# Changes to a nanobody directed at a Vibrio ferric siderophore reductase domain protein

The target is a ferric siderophore reductase C-terminal domain-containing protein from Vibrio.

Target sequence: MQDTFHQQLFSACEQISPYLAGHITQPDENMLRYNHSNEAFFEQLYSSLKTAHPEAGNGYWLTRCWDLATWQPLYIAFISVYGFRTLPDFHEFGQSQMGTFVAGFCFASSSHRHGEITELVPHAAEQLSQLFESYRVQLDEQYRCRPGFVKHLLADAIINCCLKLKAFDPSLSLDDVRNNAAMWLSAFQLPLDQIANIRESNNQEDNGMISYVRKSCCLVYKTTQGTLCEDCPRLKN

Starting nanobody (VHH), numbered sequentially along the chain: QLQLVESGGGLVQAGGSMRLSCAASRNIEYLGVGWHRQAPGKQRELVAKIWIEQISYADSVKGRFTISRDNTKNTVYLQMNSLKVEDTAVYYCAAAEFMSGKAYWGQGTQVTVSS

This is the structural model for those sequences.
Amino acid sequence: MQDTFHQQLFSACEQISPYLAGHITQPDENMLRYNHSNEAFFEQLYSSLKTAHPEAGNGYWLTRCWDLATWQPLYIAFISVYGFRTLPDFHEFGQSQMGTFVAGFCFASSSHRHGEITELVPHAAEQLSQLFESYRVQLDEQYRCRPGFVKHLLADAIINCCLKLKAFDPSLSLDDVRNNAAMWLSAFQLPLDQIANIRESNNQEDNGMISYVRKSCCLVYKTTQGTLCEDCPRLKN
Amino acid sequence: QLQLVESGGGLVQAGGSMRLSCAASRNIEYLGVGWHRQAPGKQRELVAKIWIEQISYADSVKGRFTISRDNTKNTVYLQMNSLKVEDTAVYYCAAAEFMSGKAYWGQGTQVTVSS
């Protein structure tokens, strides 16, 4: 017996990360969602981060709020588009807070769209842009979450998702990875300049490996030291 | 923890066929699972991978090798046809978690193709 698309998607997500756990249910008033007043959610999340890392500063707390609010819908979109040639409806999407994390999600129904990747990527970007702009506006009311600030964070996150596709298909060339990133960034109407930071490693042990230097790490020098270094993943060690 | 155990390797004549199996200790249906190989004095290279509905092959094996899986047995297979001497290598099964970047490797199985 074959499970529904949403059941398969949730299983795939959870198998990739136990924090990426999903259900079909109506988002409740305490969830982060589209077309909802999320100020209380963001206040609670921001306060929990400030309590856990009081010396880290407002730049870190805001950056982390943004990254936590956006990671699940980005991962779900990539898994669904590339793994299933299918896209769920993010207008029905809700997310949960788990301590200092945003983890756990729901969709109100089994609504979805089948299609080719080149058709689905614009649809995903449209829905996610609407969702993320609603988050940004609500964060901006208290925390100065300006469009230019999130632009680079979102572009970095999208590029990192494209690099994770390379992990599953090492036959993808540098140009293939850059072209995938360009497709997603263009669909989100984000600048393409960060694609130049996707480079081939010249290390003999890493010969043929693809590396990426995040632009948000470069933007960290505009905030207090140490806060965004904790958020920068290390690509080598 | 995930354990991967390869089997099915051995000696085969050029032009022959062989099927490798990779048994996993738990459900791997939605992990990126692939076969890599390392010939003597060479770097390890990807041979084939499967992730959900995505399948890819190294150019050197396209048309000759087929990756498949049986989710009821938590097993991934590599069917190798029209084998060449240059296919001689230790073949490793690997699985990867998308979000964490964490990878799991089997111990490998030797494939030797004789003329």

All structures and effects on binding are a prediction model's presumably reasonable guesses, not measurements.

Step 1. The binder's CDR2 changes from E to H at position 53 and from Q to I at position 54. Predicted affinity falls, so the starting design stays the parent. There, E53 forms a main-chain hydrogen bond with target G83, while Q54 lies against target Y82 and bonds to its backbone. Isoleucine has no polar side chain to make that bond, a possible cause, but the variant cannot be placed reliably on the target.

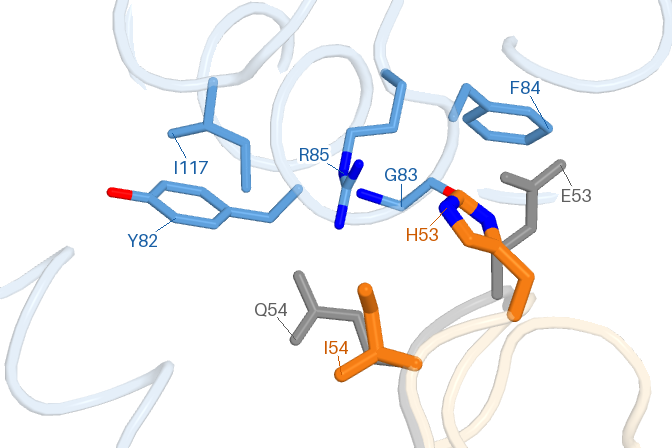
E to H at position 53 and Q to I at position 54, overlaid on the parent's pose near target Y82 and G83, with old side chains gray, new ones orange and target residues blue. Each close-up shows one of several predicted models, with close polar atoms joined by dashes; some don't hold up in repeat predictions, and the text doesn't count them.

Step 2. Two CDR1 changes, E to Y at position 29 and G to Y at position 32, are disfavored by the calculation. In the parent, E29 only grazes target Q15, and G32 only grazes target F168. A ring may not fit where glycine sits, although the variant's binding position is too uncertain to tell.

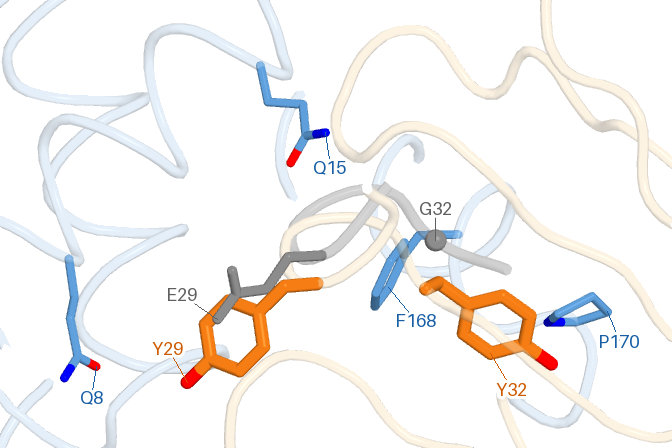
E to Y at position 29 and G to Y at position 32, with target Q15 and F168.

Step 3. With W to F at position 51 and Q to L at position 54, both in CDR2, the binder is predicted to bind more weakly. Its W51 covers a hydrophobic target patch of I79, Y82, L165 and F168. A smaller ring probably covers less, and leucine, like isoleucine, lacks glutamine's hydrogen-bonding amide. The new contacts are unresolved.

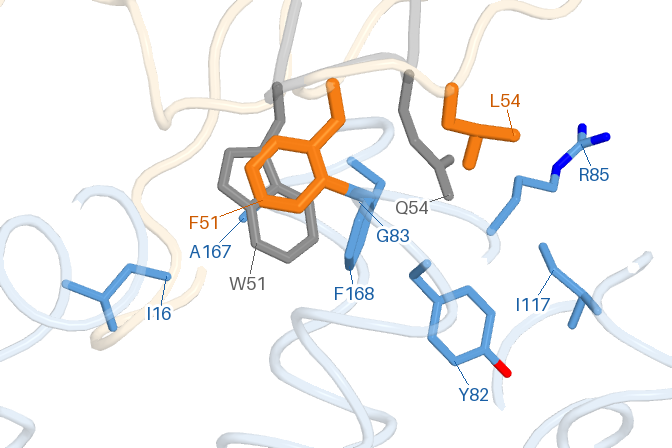
W to F at position 51 and Q to L at position 54, with target Y82 and F168.

Step 4. Changing I to V at position 28 and G to H at position 32, in CDR1, is predicted to destabilize the complex. The original residues scarcely reach target Q15 and F168, respectively, and the variant has no dependable placement, so contacts do not explain the result. As in step 2, the loop may need glycine's small size or flexibility.

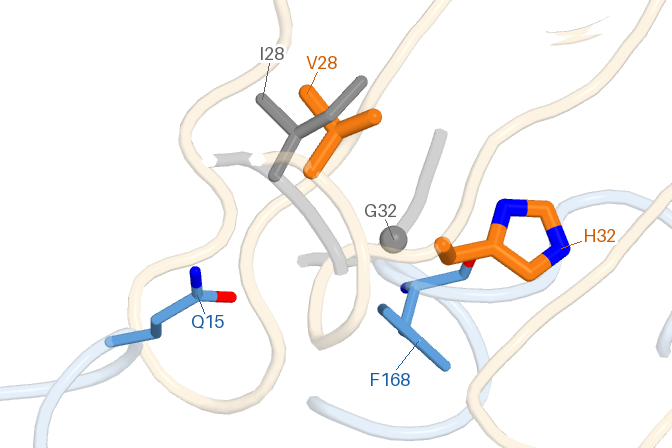
I to V at position 28 and G to H at position 32, with target Q15 and F168.

Step 5. L to H at position 31 in CDR1 comes with M to H at position 99 in CDR3, and predicted affinity falls. The parent's L31 rests on target Q15. Its M99 lies against target I16 and Y75, with a backbone hydrogen bond to target K164. No clear binding position emerges, but rigid, polar histidine plausibly suits I16 and Y75 less than flexible methionine does.

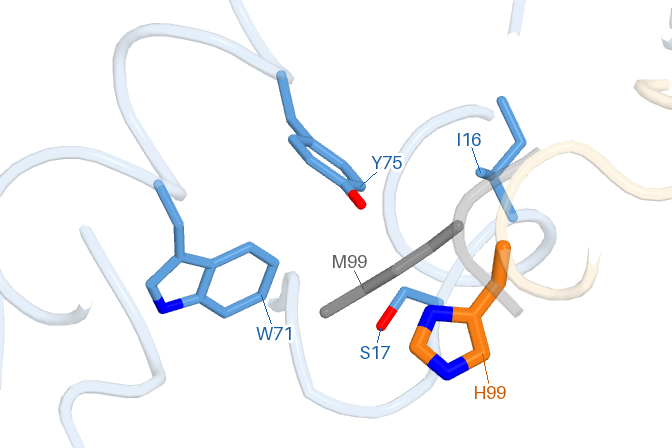
M to H at position 99, with target I16, S17, W71 and Y75.

Step 6. Y to F at position 30 and L to D at position 31, in CDR1, are together disfavored by the calculation. The parent's Y30 spreads over target Q8, S11, A12, Q15 and F84, and its backbone bonds to Q15. Phenylalanine keeps the ring, whereas aspartate puts a charge where leucine meets Q15. That seems the harsher change, though the variant's contacts are unknown.

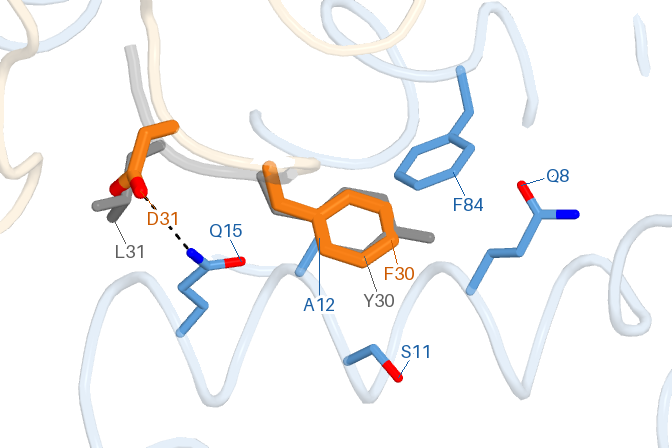
Y to F at position 30 and L to D at position 31, with target S11, A12 and Q15.

Step 7. The changes are L to M at position 31 in CDR1 and F to Y at position 98 in CDR3. The variant is predicted to bind more weakly. Binder F98 sits among target I16, I79, K164, L165 and F168, while L31 touches target Q15. Both replacements are conservative, and without a trustworthy model of the complex the cause stays open.

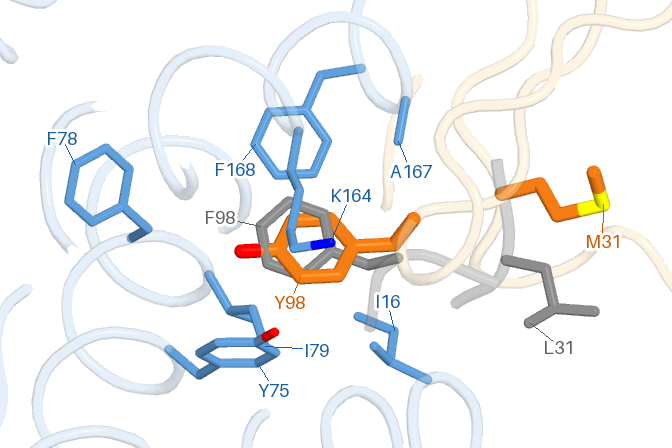
L to M at position 31 and F to Y at position 98, with target I16, I79 and F168.

Step 8. Pairing G to V at position 32 with M to H at position 99 is predicted to destabilize the complex. Valine adds branched bulk to CDR1 near target F168, and histidine again replaces the methionine lying on target I16 and Y75. Either could be responsible, and the variant's placement is uncertain.

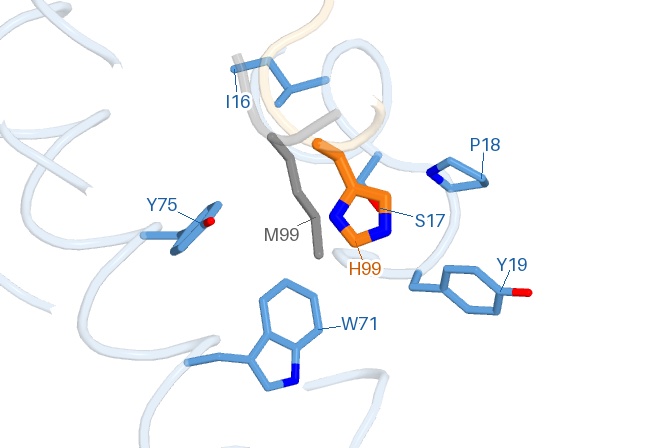
M to H at position 99, overlaid on the parent's pose near target I16, S17 and Y75.

Step 9. The changes are I to L at position 52 in CDR2 and A to G at position 96 in CDR3. Predicted affinity rises sharply, and this variant becomes the parent. L52 keeps isoleucine's contacts with target G83 and F84 and also reaches A12, while G96 only skims target A167 and F168. Elsewhere, binder K49 gains a salt bridge to target D169, framework L46 meets that same aspartate, and binder E53 settles against target F84. CDR1 loosens from target Q15, losing the backbone hydrogen bonds of N27 and Y30 and the L31 contact. Leucine's different branching, the lost methyl group at position 96, or both may let the binder seat itself better.

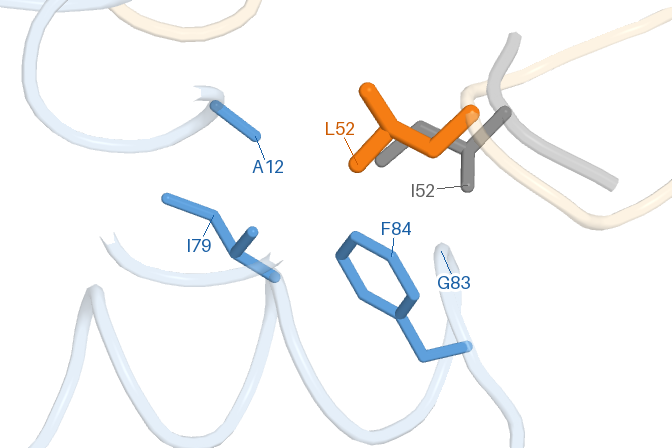
I to L at position 52, with target A12, I79, G83 and F84.

Step 10. L to F at position 31 with F to K at position 98 is strongly disfavored by the calculation. In the new parent, L31 has no lasting target contact, but F98 nestles among target I16, Y75, F78, I79, K164 and F168. A positive charge in this largely hydrophobic site, beside K164, is the likelier problem, although the variant cannot be positioned reliably.

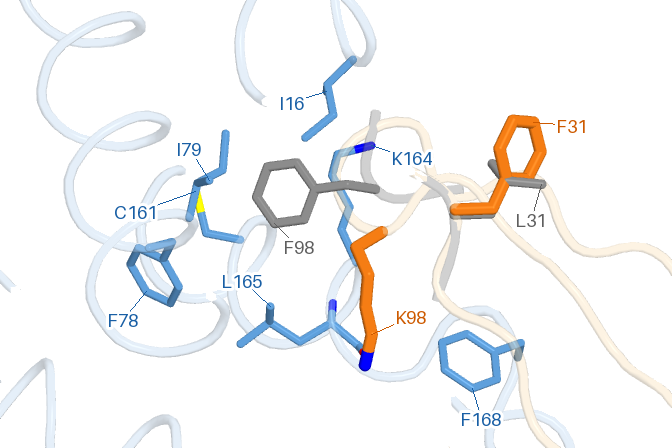
L to F at position 31 and F to K at position 98, with target I79, K164 and F168.

Step 11. CDR3 takes A to L at position 95 and A to E at position 103, and the binder is predicted to bind more weakly. Position 95 makes no steady target contact either way. E103 lies against target P170, which alanine only brushes, and binder K49 adds a contact with target F168. These gains do not explain the outcome; leucine may crowd the binder's own structure, or glutamate may shed water without finding a charged partner.

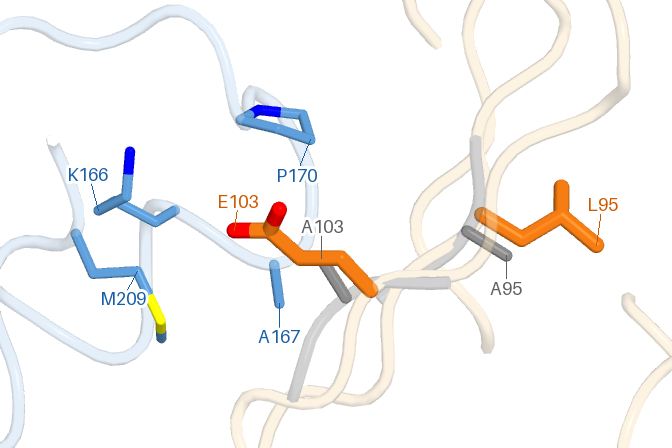
A to L at position 95 and A to E at position 103, with target A167 and P170.

Step 12. G to A at position 96, a reversal, accompanies F to L at position 98 in CDR3. Predicted affinity falls steeply. Alanine restores a methyl group near target A167 and F168, and leucine removes the ring from the hydrophobic site around target I16 and I79. No dependable complex emerges. Since the starting design has a defined interface with A96, the lost ring probably contributes.

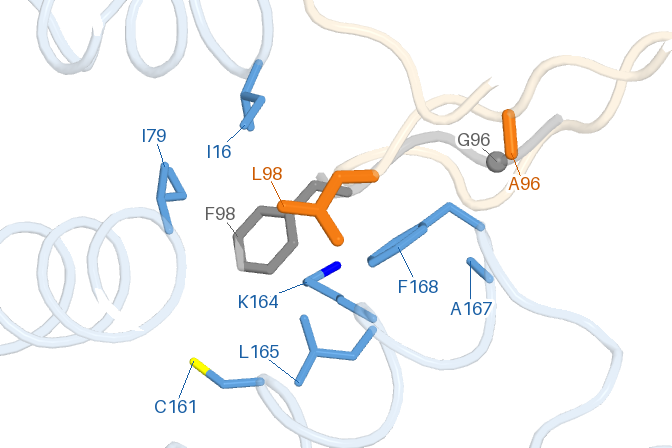
G to A at position 96 and F to L at position 98, with target I16, I79 and F168.

Step 13. S to D at position 56 in CDR2 and A to T at position 103 in CDR3 are predicted to stabilize the complex, and both pass into the parent. Where serine has no steady contact, D56 forms a salt bridge with target R85. T103 turns alanine's glancing contacts into a hydrogen bond with the backbone of target A167 and a closer fit against P170. Each new polar group finds a partner, so either or both may account for the gain.

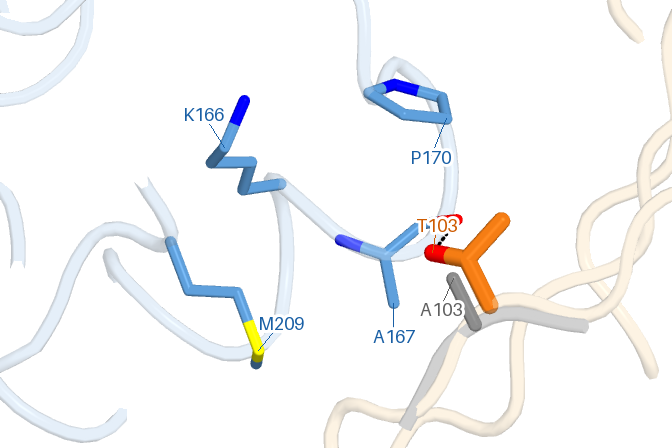
A to T at position 103, with target K166, A167 and P170.

Step 14. Y to F at position 30 and F to Y at position 98 leave predicted affinity about the same, and the parent is kept. Lacking the hydroxyl, F30 loses the hydrogen bond and contact with target S11 but stays on A12 and Q15. Y98 bonds to the backbone of target C161 and meets L165, keeping Y75, K164 and F168 while leaving I16 and I79. Gains and losses may cancel. Both changes are tolerated here, although each belongs to a disfavored pair on the starting design.

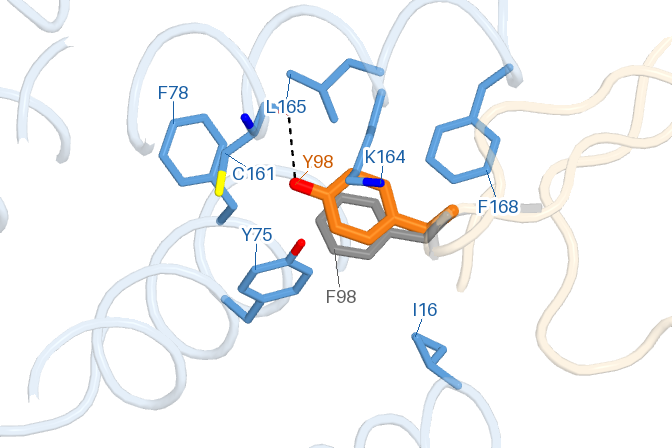
F to Y at position 98, with target Y75, C161, K164 and F168.

Step 15. With E to H at position 53 and F to M at position 98, the binder is predicted to bind more weakly. H53 keeps the main-chain bond to target G83 and the contact with F84, and adds one with target Q8. M98 still touches target I16, I79, K164 and F168 but loses Y75. A flexible chain may fill this site less well than a ring, though a cost from histidine cannot be excluded.

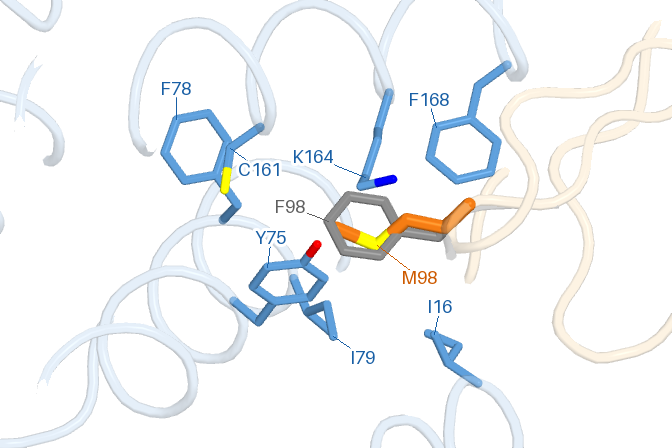
F to M at position 98, with target I16, Y75, I79 and F168.

Step 16. Y to H at position 30 in CDR1 and G to A at position 101 in CDR3 make little difference in the calculation, so the parent stands. H30 gives up target S11, including the hydrogen bond, and A12, lying instead against Q15 and I16. A101 rests on target K164, which glycine hardly reaches. Position 30 appears tolerant of different rings, unless the added methyl group offsets a loss.

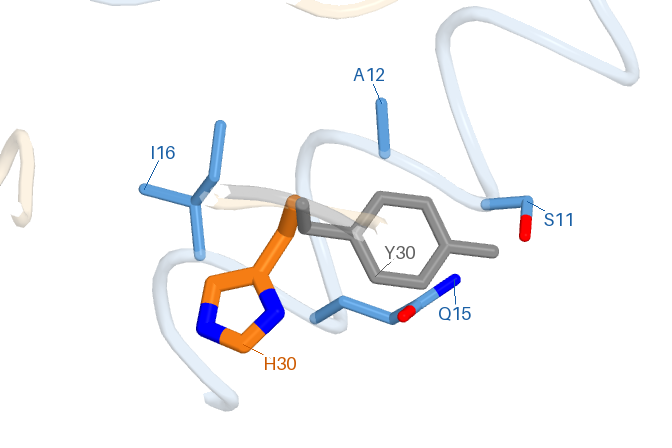
Y to H at position 30, with target S11, A12, Q15 and I16.

Step 17. K to Y at position 49 and D to Q at position 56, both in CDR2, are predicted to destabilize the complex greatly. Neutral side chains cannot keep the parent's salt bridges to target D169 and R85, respectively, and the variant has no well-defined binding position. Earlier parents manage with neutral S56, which suggests that replacing K49 matters, but neither change is tested alone.

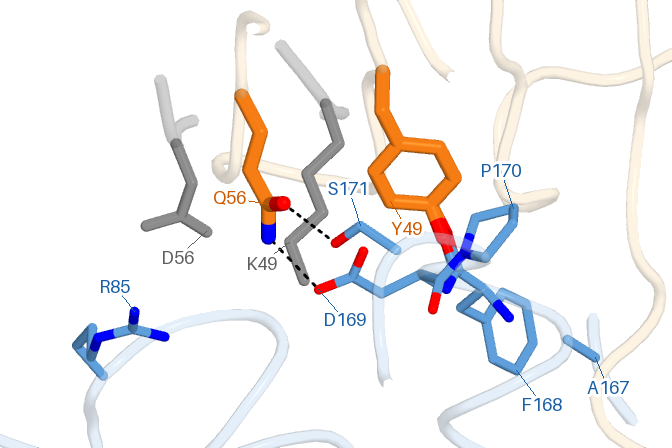
K to Y at position 49 and D to Q at position 56, with target R85 and D169.

The best design is the one from step 13, predicted to bind far more tightly than the start. It carries I to L at position 52, S to D at position 56, A to G at position 96 and A to T at position 103.

Final sequence: QLQLVESGGGLVQAGGSMRLSCAASRNIEYLGVGWHRQAPGKQRELVAKIWLEQIDYADSVKGRFTISRDNTKNTVYLQMNSLKVEDTAVYYCAAGEFMSGKTYWGQGTQVTVSS

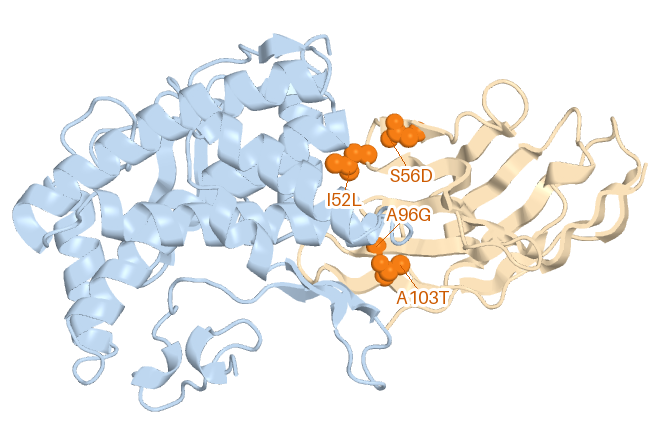
The whole final complex, with the target pale blue, the binder pale orange and side chains that differ from the start as orange spheres.

Against this target, the predictions favor a hydrophobic center with well-matched polar groups around it. Binder W51, F98 and M99 together cover the surface formed by target I16, Y75, I79, Y82 and F168. Position 98 does best with an aromatic ring, phenylalanine or, in one setting, tyrosine. In CDR2, L52 fits against target A12, G83 and F84, and is favored in combination with glycine at binder position 96. The backbones of binder E53 and Q54 both bond to target G83 in the final model.

Around that center, the predictions favor a positive side chain at position 49 for target D169, a negative one at position 56 for target R85, and a small hydrogen-bonding one at position 103 for the backbone of target A167. Framework L46 and W105 add contacts with target D169 and P170, respectively. Binder Y30 lies along target S11, A12 and Q15, but other rings appear acceptable there.

The calculation disfavors variants with lysine, leucine or methionine at position 98, histidine at 53 or 99, a smaller ring at 51, an aliphatic residue at 54, a larger residue in place of G32, L95 together with E103, or both salt bridges removed. Every change is tested as part of a pair, so preferences at single positions remain inferences.